Antibody Fv mutants against translation initiation factor IF-1

An arginine in the middle of a strand, flanked in the starting model by an antibody glutamate and phenylalanine, was the most distinctive residue of this site on IF-1 from an Acidobacteriota bacterium. More basic side chains and a small hydrophobic patch lay nearby. All structures were models, and computation, not experiment, decided whether a mutation strengthened binding, weakened it or left it alone.

Target sequence: MSGADDAYLGVVVEQLPDALFAVRLDDSNRRIVAHVDGSPRRNFVRLLPGDRVTVELTTQNRKRGRITRRGSGA

Starting Fv: VH: EVKLEESGAELVRPGASVTLSCAASGYTFTDHAMHWVKQPPVGGLEWIGTLDPKYDFTAYNQNFKGRATLTADKSSSTAYMELRSLTSEDSAVYYCTREQLYVIRNDVVFALDYWGQGTSVTVSS VL: DIQMTQSPSSLSASLGGKVTITCQSSQDISDDIGWYQHKPGKGPRLLIHYASRLQPDIPSRFSGSGSGRDYSFSISNLEPEDTATYYCLQELQGPLTFGAGTKLELK

Here is the predicted structure of the unmutated complex.
Amino acid sequence: MSGADDAYLGVVVEQLPDALFAVRLDDSNRRIVAHVDGSPRRNFVRLLPGDRVTVELTTQNRKRGRITRRGSGA
Amino acid sequence: EVKLEESGAELVRPGASVTLSCAASGYTFTDHAMHWVKQPPVGGLEWIGTLDPKYDFTAYNQNFKGRATLTADKSSSTAYMELRSLTSEDSAVYYCTREQLYVIRNDVVFALDYWGQGTSVTVSS
Amino acid sequence: DIQMTQSPSSLSASLGGKVTITCQSSQDISDDIGWYQHKPGKGPRLLIHYASRLQPDIPSRFSGSGSGRDYSFSISNLEPEDTATYYCLQELQGPLTFGAGTKLELK
């Protein structure tokens, strides 16, 4: 198993209530619900559908994640 | 009324390519991903891949890796599937189908809520 | 890949009766399963999503249930138009995978 949380690339497909986001993971095509990393300095408050993100999924619930980075890294 | 109108039947030779089209109407084309599904003459349904026409994101079944390409033309609300290097095993009916997202409490799920009528592809020598 | 084992492969049933079709997934799919009806010459029709949620305009005699890896689909008060092939589809992750199908015939 990877570390505490696996990192996955994806795209924001919908903004949800309570500052949550629906994300489509690139490799698995899985839909997950993610919240933004708790750092207020990260530009995530402006996430929009279509934004590419890096998401860390929890080991306990593979349908939940934390957005840790905006952009594809490329 | 949501409609997905697929292109007409195709008769092609082995080794050739075919491009199938799926014209969408009755909804905002870019608000929904489009999937493609194969139905061979014998056997059940096989998922080929998904394209999100708003952002051009694709995912493919590995069984079609390198042979299928999904595209869309947003101005005409039309999805396309190109299938290359055809063999007799590609003889099938091919469906396009619309993805609908559902937000259900603490979950985001989807289903394939509208389907085209199918395009018959026959690969023969 | 997630495998969907659908049973039975075919059914013969009487008008007004009830049938039940099952799908077992190779792993927990968290209710991310749809049930589709397919008649020759037409595209499939979505009946149920998220294991048990009936689509608009689908009669309530269609129902779905289950959780985890074990899911069921039932048709009660069978009518002649219910003659079709029925498929489950796991909608959790790619590659999306269908059950092998159940061909229902009315006697």

H: and L: mark the antibody's heavy and light chains, each numbered sequentially, and target residues have no prefix. The central arginine was R31. Each mutant was made from the running best and compared with it.

H:A59E, in CDR-H2, was predicted to be deleterious. The alanine had rested against N29, and the mutant could not be placed reliably on the target. A longer, charged side chain may have been hard to accommodate there.

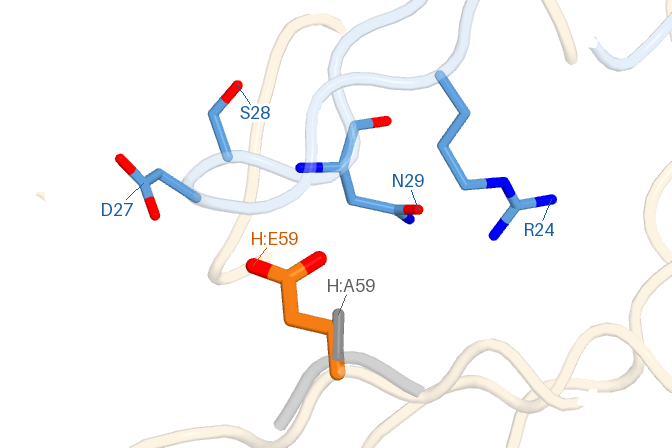
H:A59E near R24, D27, S28 and N29, with the old side chain in gray, the new one in orange and target residues in blue. Here and below, any dashes link polar atoms that lie close in one sampled model; only those that persist from model to model count as bonds in the text.

H:E99D, in CDR-H3, ranked worse. The glutamate had formed a salt bridge with R31, while the mutant's binding mode was uncertain. Aspartate keeps the charge but is one methylene shorter, so reach probably mattered.

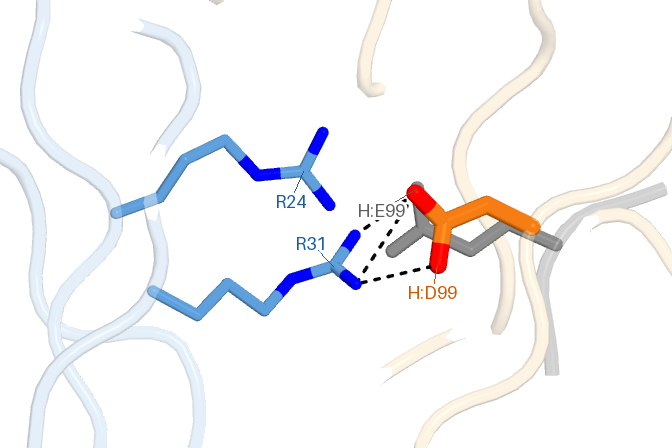
H:E99D with target residues R24 and R31.

H:N106G, also in CDR-H3, was predicted to be neutral and was not kept. The hydrogen bond to R64 came from the residue's backbone, so glycine could still make it. Neighboring H:D107 gained a salt bridge with R64, without a clear net benefit.

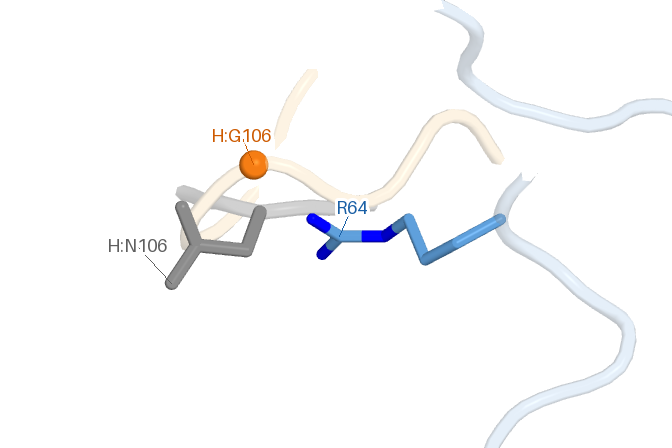
H:N106G beside target residue R64.

The double mutant H:V108I with L:D31R was expected to be a weaker binder. H:V108 in CDR-H3 had nestled among L16, A22 and V33, whereas L:D31 in CDR-L1 had no consistent contact. No dependable complex emerged. Crowding by isoleucine or extra positive charge near a basic site could have been responsible, but the two were not separated.

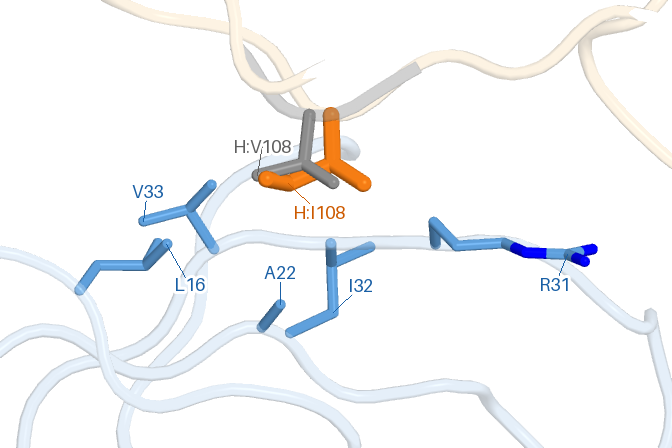
H:V108I among L16, A22, R31, I32 and V33.

With H:A59W and L:D32W together, the modelled interaction got weaker. These replaced the small residue against N29 and the CDR-L1 aspartate that paired with K63, and the mutant's position was unresolved. Either added bulk or the missing charge might account for this.

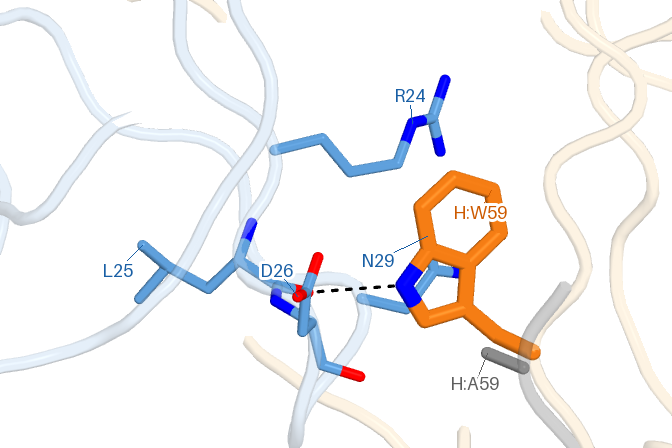
H:A59W near R24, L25, D26 and N29.

L:Q93E, in CDR-L3, had a positive predicted effect and became the running best. Glutamine had lain against R30 and hydrogen-bonded to it. Glutamate, nearly the same shape, kept the packing and formed a salt bridge, so the gain probably came from complementing the arginine's charge.

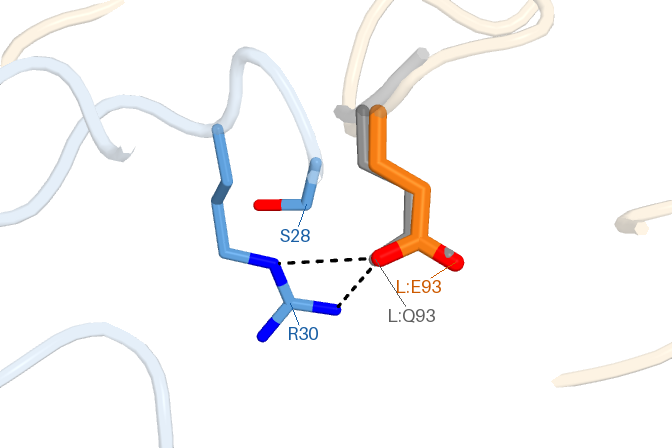
L:Q93E with target residues S28 and R30.

L:S30F, in CDR-L1, ranked better and was carried forward. Serine had only grazed K63, while phenylalanine lay against both N61 and K63. Elsewhere, H:L101 lost its contact with R31. The ring covered more of the target loop, though that alone did not establish the cause of the gain.

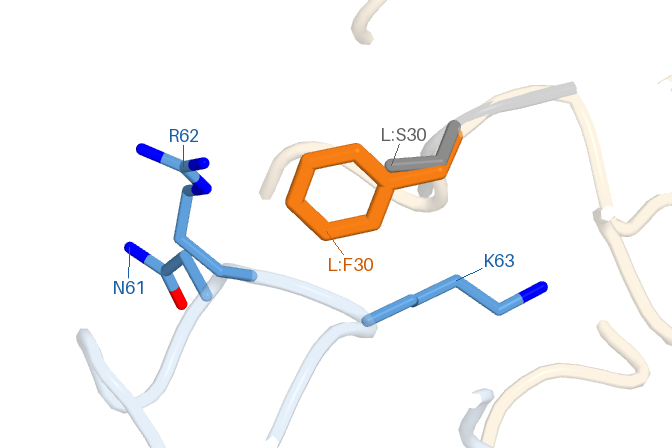
L:S30F beside N61, R62 and K63.

Adding L:G94T, in CDR-L3, made the modelled interaction stronger, and this mutant became the running best. Threonine preserved glycine's backbone-to-backbone hydrogen bond with S28, added another to the S28 backbone and touched N29. A small hydroxyl-bearing side chain seemed well suited to this polar turn.

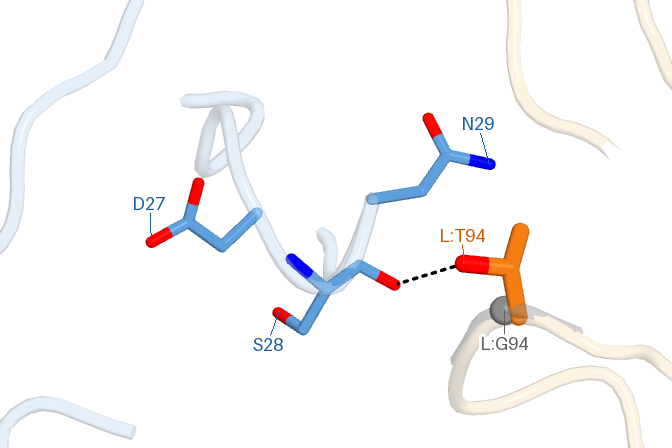
L:G94T near D27, S28 and N29.

L:E93K was predicted to be strongly deleterious. The glutamate had contacted S28 and formed the salt bridge with R30, and the lysine mutant had no trustworthy placement. Repulsion from R30 was the likely reason, consistent with the order at this position: acidic above neutral, and basic last.

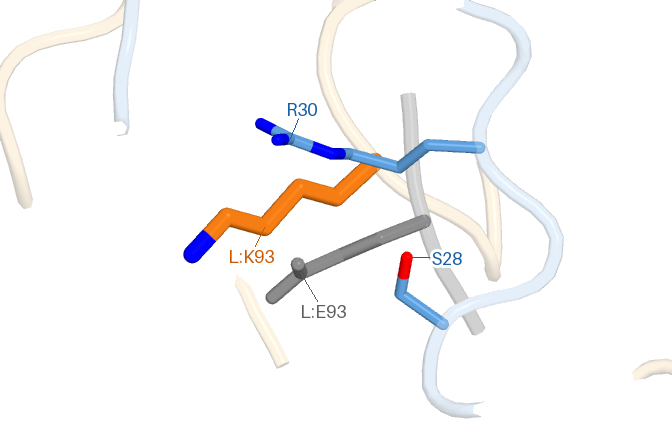
L:E93K with target residues S28 and R30.

H:V103I combined with H:V109I, both in CDR-H3, ranked worse. At H:103, isoleucine kept valine's contact with L16 and also reached E14. At H:109, both residues merely brushed K63. These contacts did not explain the decline, and neither mutation was tested alone.

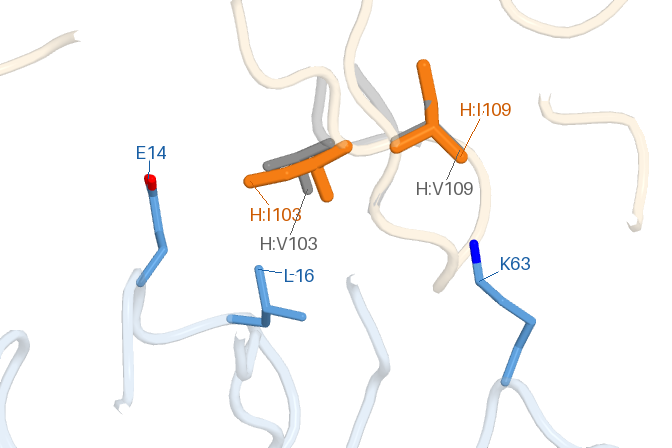
H:V103I and H:V109I with E14, L16 and K63.

The H:V108F mutant was expected to be a much weaker binder. In the running best, the valine sat against L16, A22 and R31, but with phenylalanine the binding mode became unclear. The ring was probably too large for that space, which would also fit the earlier double mutant carrying isoleucine.

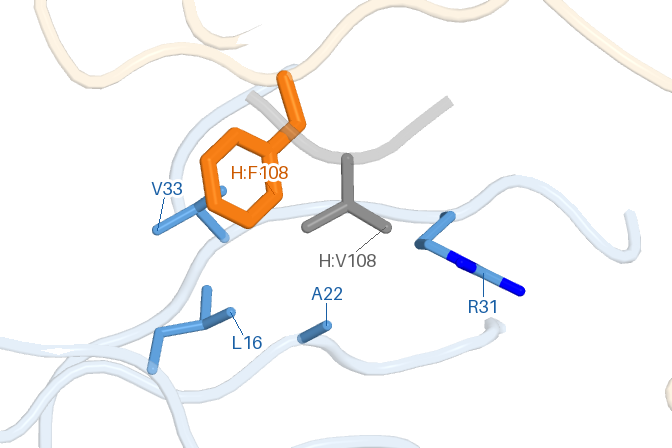
H:V108F among L16, A22, R31 and V33.

H:F57Y with H:V109S was predicted to be beneficial, and both were carried forward. In CDR-H2, tyrosine retained phenylalanine's contacts with R24 and N29, reached D26 and hydrogen-bonded to its backbone. Serine at H:109 gave up the marginal contact with K63. Elsewhere in CDR-H3, H:L101 gained contacts with E14 and R31, and H:V108 with I32. The new hydrogen bond, a resettled loop or both may have helped, so neither mutation could be credited alone.

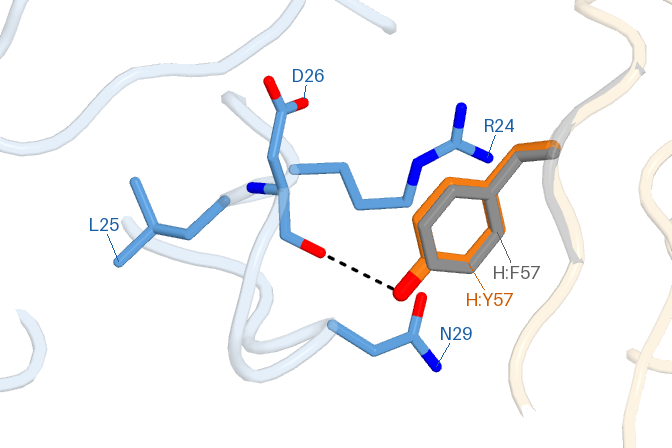
H:F57Y near R24, L25, D26 and N29.

H:N106G, tried on this new background, again ranked about the same and was not kept. Asparagine and glycine each made only glancing contact with V33 and R64, suggesting that the side chain contributed little.

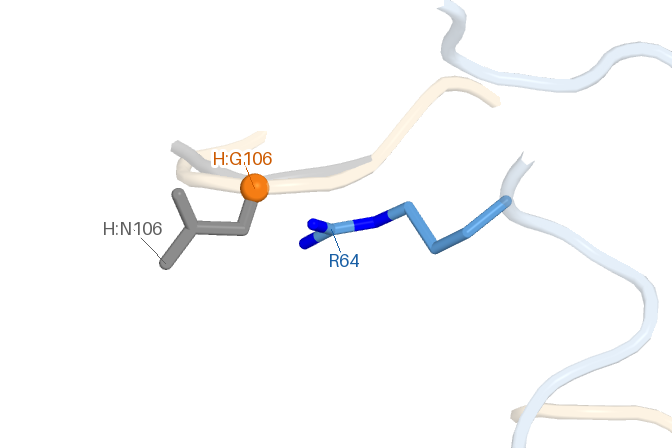
H:N106G and target residue R64.

For L:F30G the predicted effect was negligible, and phenylalanine stayed. The ring had by then been lying against R62 and K63, whereas glycine made no lasting contact. Ring packing therefore seemed dispensable on this background, and the contacts left the earlier gain over serine unexplained.

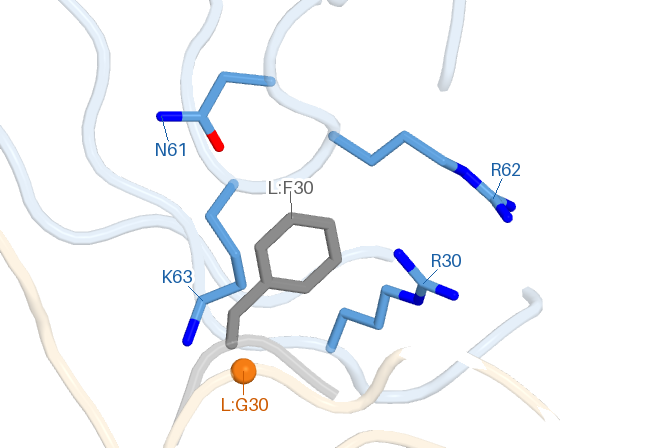
L:F30G near R30, N61, R62 and K63.

H:E99S had a strongly negative predicted effect. It removed the carboxylate paired with R31, and no reliable complex was obtained. Together with the aspartate mutant, this suggested that the position needed both negative charge and glutamate's length.

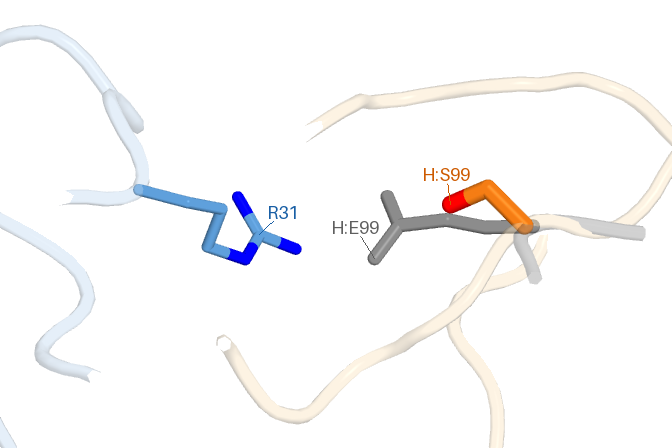
H:E99S laid onto the earlier design's pose, with target residue R31.

The best design overall carried H:F57Y, H:V109S, L:S30F, L:Q93E and L:G94T. It ranked far better than the starting Fv, and its interface was predicted with moderate confidence.

Final Fv: VH: EVKLEESGAELVRPGASVTLSCAASGYTFTDHAMHWVKQPPVGGLEWIGTLDPKYDYTAYNQNFKGRATLTADKSSSTAYMELRSLTSEDSAVYYCTREQLYVIRNDVSFALDYWGQGTSVTVSS VL: DIQMTQSPSSLSASLGGKVTITCQSSQDIFDDIGWYQHKPGKGPRLLIHYASRLQPDIPSRFSGSGSGRDYSFSISNLEPEDTATYYCLQELETPLTFGAGTKLELK

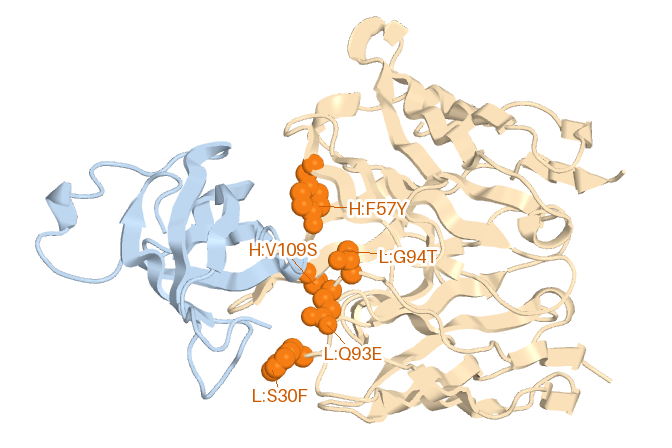
The whole final complex, with the target in pale blue, the Fv in pale orange and side chains that differ from the start as orange spheres.

The predictions favored a binder that met this target's basic residues with well-placed acids, above all glutamate at H:99 for R31 and at L:93 for R30. The final model also paired H:D52 with R24, and H:D107 and L:D32 with K63, although none of these was mutated alone. Compact valines at H:108 and H:103 covered the hydrophobic patch of L16, A22 and V33, while H:L101 and H:F110 lay against R31. Along the loop from D26 to N29, the preferred design offered hydrogen bonds to the target backbone from threonine at L:94 and tyrosine at H:57, the latter tested only alongside H:V109S. H:106 and L:30 tolerated glycine. The predictions argued against shortening or neutralizing H:E99, putting a positive charge opposite R30, placing a large ring at H:108, or replacing the small H:A59 with glutamate and perhaps other large residues.